# Replacements in a nanobody designed against a Bacillota HTH domain protein

Target, an HTH domain protein from Bacillota: MEKHRRNIGEVSGIEQQIELNDTQKKIIKLLLEDNQLSAIKLADRIGIASRNIESNIKKLKELGILIRHGSPKNGYWEVTLTY

Starting nanobody, numbered sequentially: DVQLVESGGGLVQPGGSLRLSCAASGFTPSFRIEGWFRQAPGKEREFIGAINWNDGKPFYAISEKGRFTISRDNSKNTLYLQMNSLRPEDTAVYYCAKALGTVRGLIIVVAYWGQGTLVTVSS

Modelled complex:
Amino acid sequence: MEKHRRNIGEVSGIEQQIELNDTQKKIIKLLLEDNQLSAIKLADRIGIASRNIESNIKKLKELGILIRHGSPKNGYWEVTLTY
Amino acid sequence: DVQLVESGGGLVQPGGSLRLSCAASGFTPSFRIEGWFRQAPGKEREFIGAINWNDGKPFYAISEKGRFTISRDNSKNTLYLQMNSLRPEDTAVYYCAKALGTVRGLIIVVAYWGQGTLVTVSS
């Protein structure tokens, strides 16, 4: 018998939280707007070196947040975040 | 830009209740998950639970066993945490957060944190 306890709402499988740095957040926001942006275009839009963008993309891929589809020239990014 | 401000913290006796509020300003479509975390002294920040703004459905950490309830008032752009049956172990700084989303329902990816509000449970 449920009284004043919540009995609506799911038990989440969430076991981890991560914090993205400012560069990583900007990358995600830009790729949600245009999922074909290159690292060079991302670097230009954000105002940092391309190698820094590539490093952060690598980290975002390792976290499972970004997936590359297709070729380096003709592909696109999938942002895997669900909401 | 997004600003999050928690309120409602304070001193409460064991067994008591508090309701925390998180008022948000600024809005982007990519921030549809809002949640609560806490950090006790000397410990890492831990997830309590969150709510999906689109469907209003809360979800809670596996360790959370029903003393806390998350709700949202969309007209006020305000997130709430109702805490009941408080214990001294609940003493912590409580943070609201907006999240970009989750990865496979296993990792919550936080975009913005509030400043925190202190809750002290002591007799």
């Amino acid at each position: 018998m449920e009284k004043h306890r919540r009995n609506i709402g799911e038990v989440s499988g969430i076991e981890q939280q991560i914090e993205l740095n400012d560069t990583q957040k900007k990358i995600i926001k830009l790729l949600l707007e245009d999922n074909q942006l290159s690292a060079i275009k991302l670097a230009d839009r954000i105002g940092i070196a391309s190698r820094n963008i590539e490093s952060n993309i690598k980290k975002l891929k390792e976290l499972g947040i970004l997936i590359r589809h297709g070729s380096p020239k003709n592909g696109y990014w999938e942002v895997t975040l669900t909401y | 830009d997004v600003q999050l401000v928690e309120s409602g913290g304070g001193l409460v006796q064991p067994g008591g209740s508090l309701r925390l509020s998180c008022a948000a300003s600024g809005f982007t479509p990519s921030f549809r998950i809002e949640g609560w975390f806490r950090q006790a002294p000397g410990k890492e920040r831990e997830f309590i639970g969150a709510i999906n703004w689109n469907d209003g459905k809360p979800f809670y950490a596996i360790s959370e066993k029903g003393r806390f309830t998350i709700s949202r008032d969309n007209s006020k752009n305000t997130l709430y945490l109702q805490m009941n049956s408080l214990r001294p172990e609940d003493t912590a700084v409580y943070y609201c957060a907006k999240a970009l989303g989750t990865v496979r329902g296993l990792i919550i990816v936080v975009a913005y944190w509030g400043q925190g509000t202190l809750v002290t449970v002591s007799s």

All structures and effects on binding were computed rather than measured.

## CDR3 and the neighbouring loops

The first mutant carried the nanobody replacements Phe31→Trp + Gly105→Phe + Tyr112→Glu. Phe31 in CDR1 had no stable contact, while in CDR3 Gly105 grazed target Gly13 and Ile14, and Tyr112 grazed target Lys25 and Lys29. By the model, this mutant was far less likely to bind than the starting design, which remained the template. It could not be placed reliably, possibly because a ring at position 105 crowded the target.

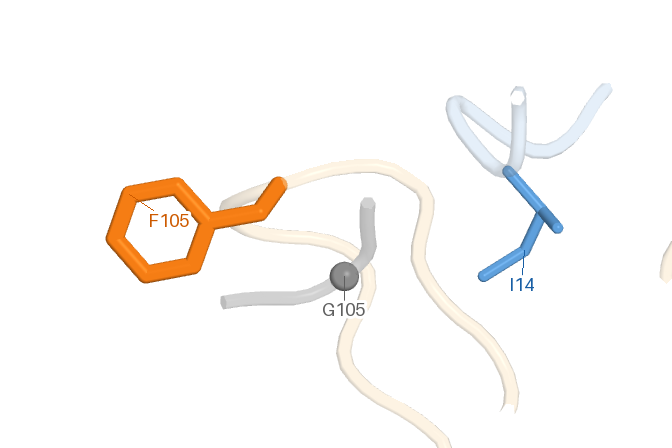
Gly105→Phe, overlaid on the template's pose near target Ile14, with the old side chain gray, the new one orange and the target blue. Each close-up shows one of several predicted models, with close polar atoms joined by dashes; the text goes by what most predictions agree on, which may be fewer bonds.

Ile108→Val + Ala111→Gly trimmed two CDR3 side chains. Ile108 had rested against target Ile14 and Gln17 and formed backbone hydrogen bonds with Gln16 and Ile18; the backbone of Ala111 had bonded to target Lys25. The model judged binding less likely. These contacts all survived, and nanobody Ile107 gained one with target Gln17, so the contact pattern did not explain the decline. Valine may have buried less nonpolar surface.

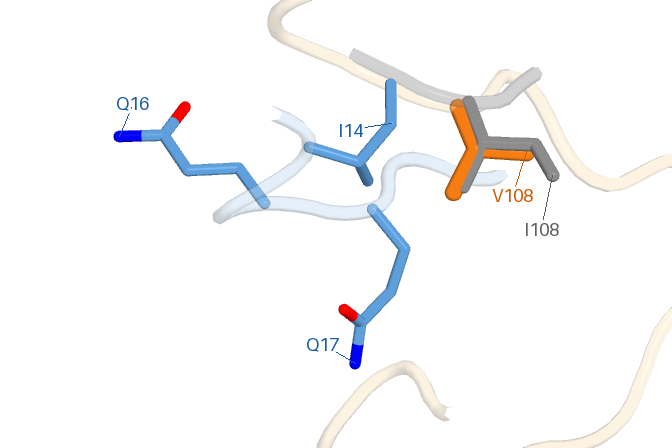
Ile108→Val beside target Ile14, Gln16 and Gln17.

In Pro58→Thr + Arg104→Gly, the CDR2 proline had lain against target Gly9 and paired its backbone with Glu10, while the CDR3 arginine had only brushed target Leu63 and Gly64. The predicted likelihood of binding was essentially unchanged, and the template was retained. Thr58 kept only the backbone bond, and Gly104 made no lasting contact, suggesting that neither original side chain was essential.

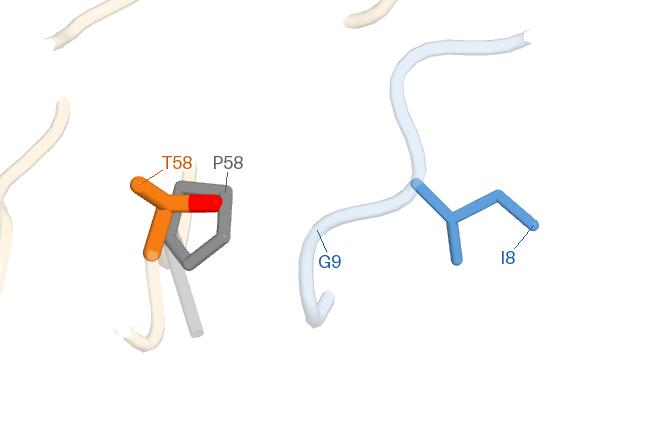
Pro58→Thr with target Ile8 and Gly9.

Asn52→Asp + Val103→Arg introduced two charges. Asn52 in CDR2 had hydrogen-bonded to the backbone of target Tyr83, and Val103 in CDR3 had skimmed target Leu63, Gly64, Ile65, Thr80 and Leu81. The mutant was less likely to bind, by the model, and its pose was uncertain. Aspartate lacks asparagine's side-chain hydrogen-bond donor, and arginine may have suited that largely nonpolar patch poorly.

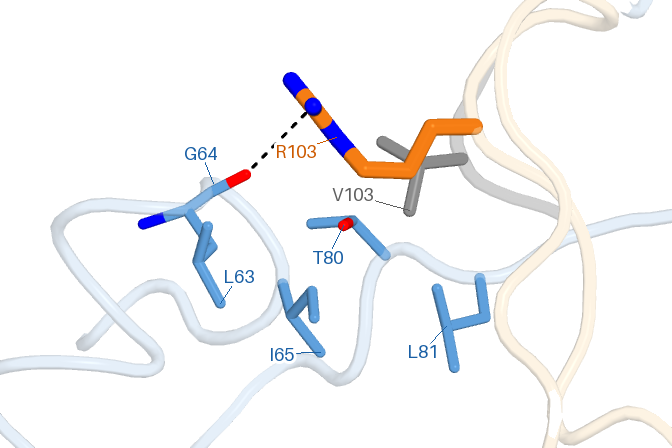
Val103→Arg among target Leu63, Gly64, Ile65, Thr80 and Leu81.

## The CDR3 strand and its flanks

Thr102→Val + Ile108→Val + Val109→Tyr altered three CDR3 residues. Thr102 had contacted target Ile14 and hydrogen-bonded to Thr82 through both backbone and side chain. Ile108 had lain along the target strand at Gln16 to Ile18, and Val109 had nestled among target Ile18, Leu20, Ile65 and Leu81. Binding became far less likely in the model, with no dependable pose. Loss of the threonine hydroxyl and crowding of the hydrophobic cluster by tyrosine were both plausible causes.

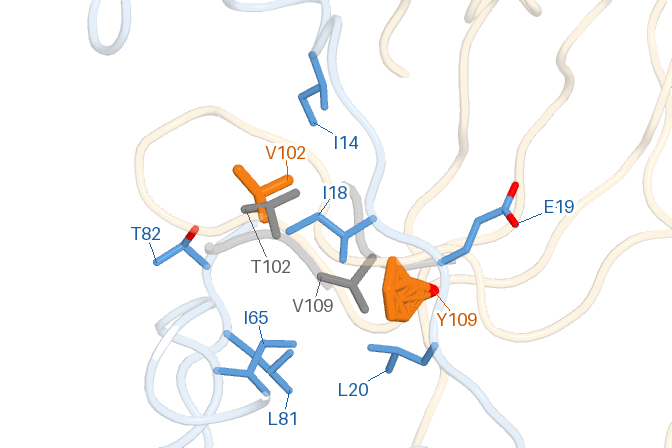
Val109→Tyr + Thr102→Val with target Ile14, Ile18, Glu19, Leu20, Ile65, Leu81 and Thr82.

Gly101→Thr + Thr102→Asn + Val110→Glu again replaced the threonine bonded to target Thr82. Gly101 had lightly touched target Leu81 and Thr82, and Val110 had paired its backbone with target Ile18. The model found this mutant far less likely to bind and could not settle its position. The larger residues at 101 and 102 may have distorted the loop, or Glu110 may have been repelled by target Glu19.

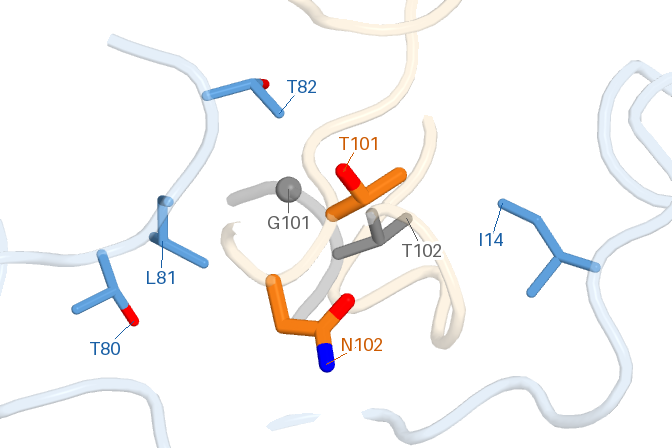
Thr102→Asn + Gly101→Thr near target Ile14, Thr80, Leu81 and Thr82.

Phe31→Pro + Ile108→Val changed a CDR1 residue with no regular partner and the isoleucine lying against target Ile14 and Gln17. The result was less likely to bind, according to the model. Pro31 stayed unengaged, Val108 kept the old contacts and nanobody Ile107 again reached target Gln17, but nanobody Pro58 and Tyr60 lost their backbone bonds to target Glu10. The repeated declines with Val108 suggested a preference for isoleucine, although this replacement was never made alone.

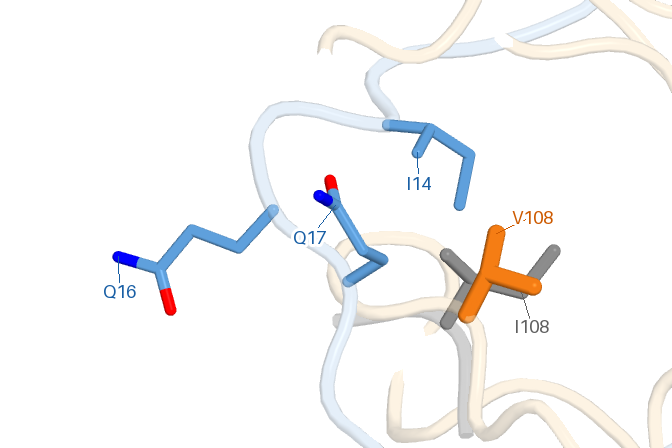
Ile108→Val against target Ile14, Gln16 and Gln17.

Pro58→Thr + Val110→Ile replaced residues whose backbones had paired with target Glu10 and Ile18, respectively. By the model, the mutant was more likely to bind, and it became the template. Thr58 kept its backbone bond, while Ile110 added packing against target Ile18 and Glu19 and a backbone bond to Leu20. Because Thr58 had earlier appeared in a neutral mutant, Ile110 was the likelier contributor: isoleucine retains the β-branching that suits a strand and reaches further than valine.

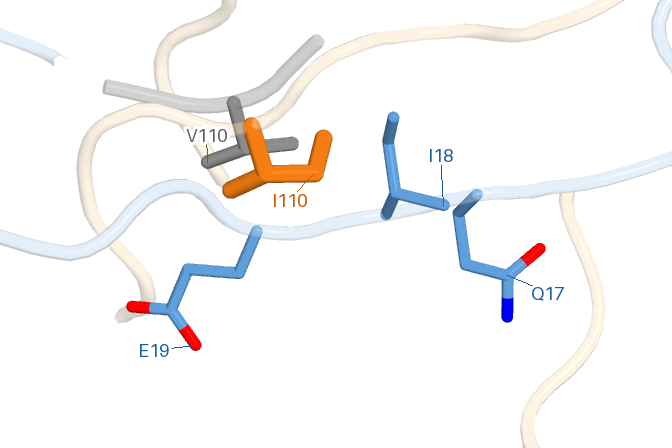
Val110→Ile alongside target Gln17, Ile18 and Glu19.

Gly101→Leu + Gly105→Tyr enlarged two CDR3 glycines, the former in slight contact with target Leu81 and Thr82, the latter with target Gly13 and Ile14. Relative to the new template, binding was predicted to be far less likely. No trustworthy pose emerged. Glycine fits tight spaces and permits unusual backbone angles, and the loop may have needed this at one or both positions.

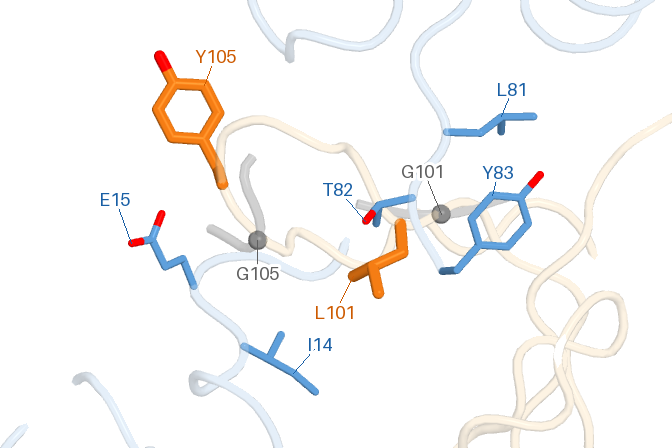
Gly101→Leu + Gly105→Tyr with target Ile14, Glu15, Leu81, Thr82 and Tyr83.

In Ile110→Phe + Tyr112→Trp, the isoleucine had leaned on target Ile18 and Glu19, and the tyrosine had just reached target Lys25. The model rated the mutant less likely to bind. Phe110 kept the backbone bonds but lay against target Gln17 instead, and Trp112 remained marginal. The pose shifted: nanobody Ile33 lost target Tyr83, and framework Arg45 exchanged its bond to target Gln17 for a salt bridge with Glu19. The larger rings may have forced a poorer overall fit.

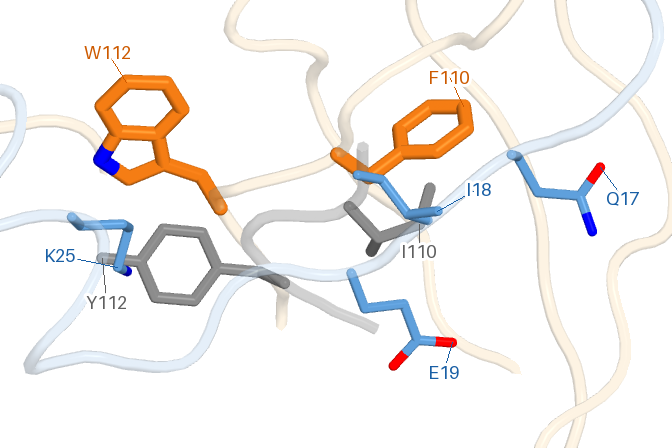
Ile110→Phe + Tyr112→Trp near target Gln17, Ile18, Glu19 and Lys25.

Val103→Pro + Tyr112→Gln affected two glancing contacts, with the patch around target Gly64 and with target Lys25, respectively. This mutant proved far less likely to bind in the model, and its placement was unresolved. Proline may have constrained CDR3 unfavourably, or the tyrosine may have supported the loop in a way that its target contacts did not reveal.

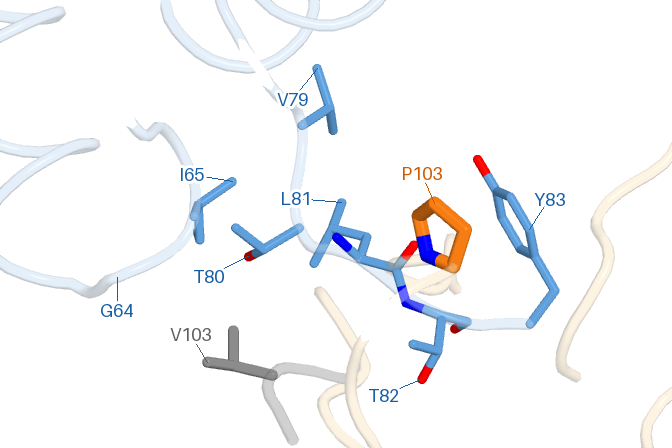
Val103→Pro, overlaid on the template's pose, with target Gly64, Ile65 and Val79 to Tyr83.

Phe31→Leu + Ile110→Ala shortened a CDR1 residue that now grazed target Lys29 and the strand residue covering target Ile18 and Glu19. Modelled binding was far less likely, and no reliable complex was obtained. Alanine offers little packing surface and favours strands less than isoleucine, which could explain the decline, though Leu31 may have contributed.

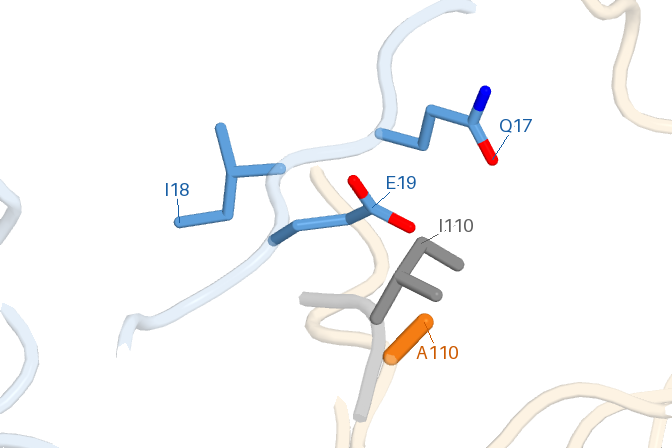
Ile110→Ala beside target Gln17, Ile18 and Glu19.

## CDR1, CDR2 and the ends of CDR3

In Ser30→Ile + Ala99→Val + Ala111→Gly, Ser30 of CDR1 had brushed target Lys29 and Tyr83. In CDR3, Ala99 had lacked a stable contact, and the Ala111 backbone had bonded to target Lys25. The model found the mutant more likely to bind, and all three replacements entered the template. Ile30 settled against target Lys29, plausibly along the lysine's nonpolar stem; Val99 remained unengaged, and Gly111 kept the bond. Nanobody Phe59 and Tyr112 also gained packing with target Tyr83 and Lys25, respectively. The added packing probably helped, but no single replacement could be credited.

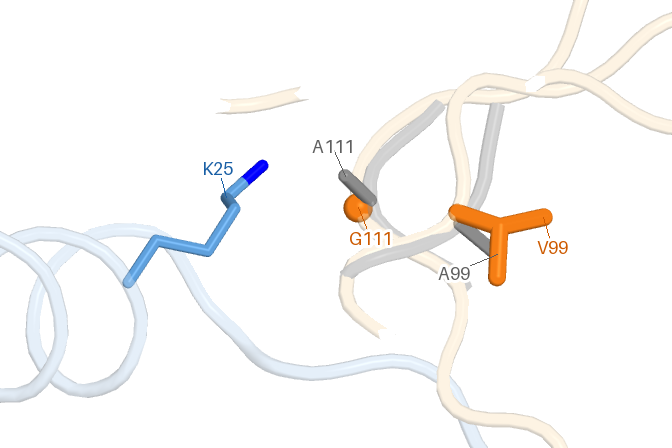
Ala111→Gly + Ala99→Val with target Lys25.

Arg32→Lys + Lys57→Arg exchanged basic residues. Arg32 in CDR1 had made only slight contact with target Tyr83, and Lys57 in CDR2 had no consistent partner. Binding was more likely by the model, and both replacements were carried forward. Lys32 held no stable contact, whereas Arg57 formed a salt bridge with target Glu10 and a hydrogen bond to the backbone of target Tyr83. Nanobody Tyr60 also gained contact with target Gly9. The broad guanidinium group, linking distant parts of the target chain, offered a likely explanation, although its effect was not isolated.

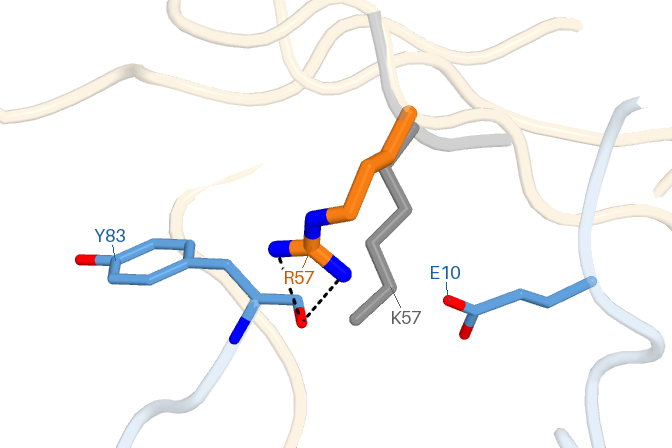
Lys57→Arg with target Glu10 and Tyr83.

## CDR3 along the target strand

Lys32→Met + Leu106→Val + Gly111→Leu changed the unengaged CDR1 lysine and two CDR3 residues. Leu106 had rested on target Glu15 and paired its backbone with Glu15 and Gln16, and Gly111 had bonded to target Lys25. The mutant was far less likely to bind, by the model. Met32 found no partner, and Val106 kept the backbone bonds but lost the packing. Leu111 gained packing with target Lys25, yet nanobody Arg57, Leu100 and Val109 lost contacts with target Tyr83, Leu20 and Leu81, respectively. Less reach at 106 or more bulk at 111 may have unsettled the wider interface.

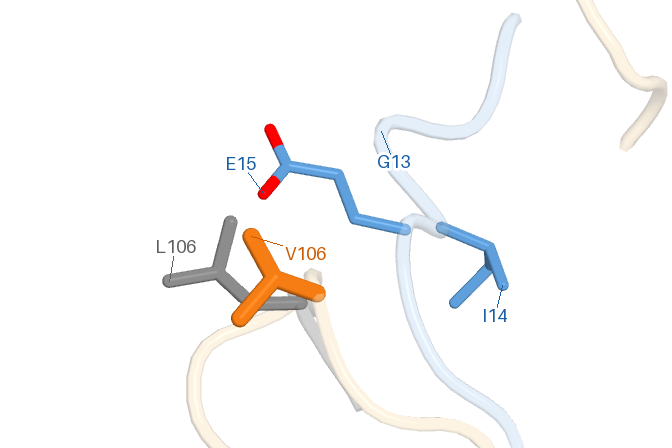
Leu106→Val near target Gly13, Ile14 and Glu15.

In Val103→Arg + Ile108→Phe, the valine had sat against target Gly64 and the isoleucine against target Ile14 and Gln17. The model judged binding far less likely and gave no credible pose. Arginine may again have been a poor match for its patch, and a rigid ring at 108 may have obstructed strand pairing.

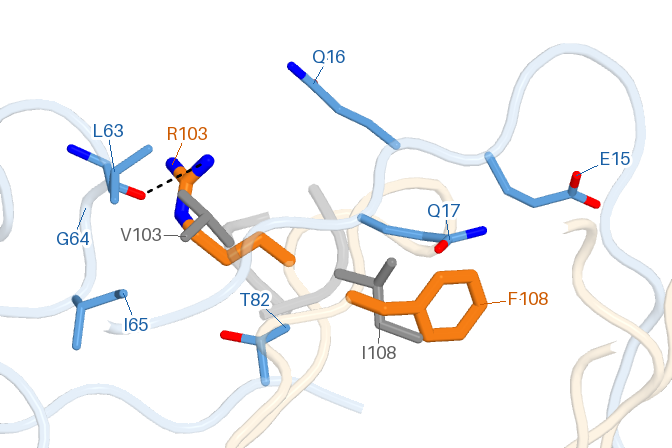
Ile108→Phe + Val103→Arg with target Glu15 to Gln17, Leu63 to Ile65 and Thr82.

## The whole interface

The best design carried Ser30→Ile + Arg32→Lys + Lys57→Arg + Pro58→Thr + Ala99→Val + Val110→Ile + Ala111→Gly and, by the model, was far more likely to bind than the starting nanobody.

Its sequence was: DVQLVESGGGLVQPGGSLRLSCAASGFTPIFKIEGWFRQAPGKEREFIGAINWNDGRTFYAISEKGRFTISRDNSKNTLYLQMNSLRPEDTAVYYCAKVLGTVRGLIIVIGYWGQGTLVTVSS

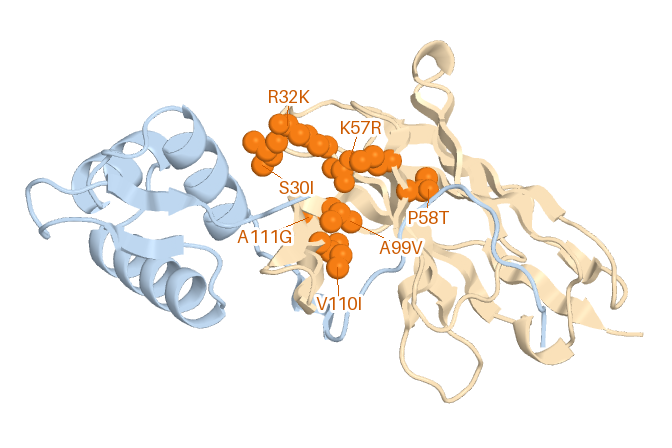
The final complex, with the target pale blue, the nanobody pale orange and side chains that differ from the start as orange spheres.

The predictions favoured a nanobody whose residues 106, 108 and 110 paired their backbones with the target between Glu15 and Leu20. Medium-sized aliphatic side chains suited this stretch: leucine at 106, isoleucine at 108 and 110, and valine at 109 in the target's hydrophobic cluster. Nanobody Thr102 supplied a hydroxyl for target Thr82, and the backbones of positions 58 and 60 held the target loop around Glu10. At the edges, the preferred design had arginine at 57 bridging target Glu10 and Tyr83, isoleucine at 30 against target Lys29, and tyrosine at 112 against target Lys25.

Although replacements were always tested in combination, the predictions argued for keeping glycine at nanobody positions 101 and 105 and a small residue at 111. They disfavoured aromatic rings at 108 to 110, shorter side chains at 108 or 110, glutamate at 110, and arginine or proline at 103.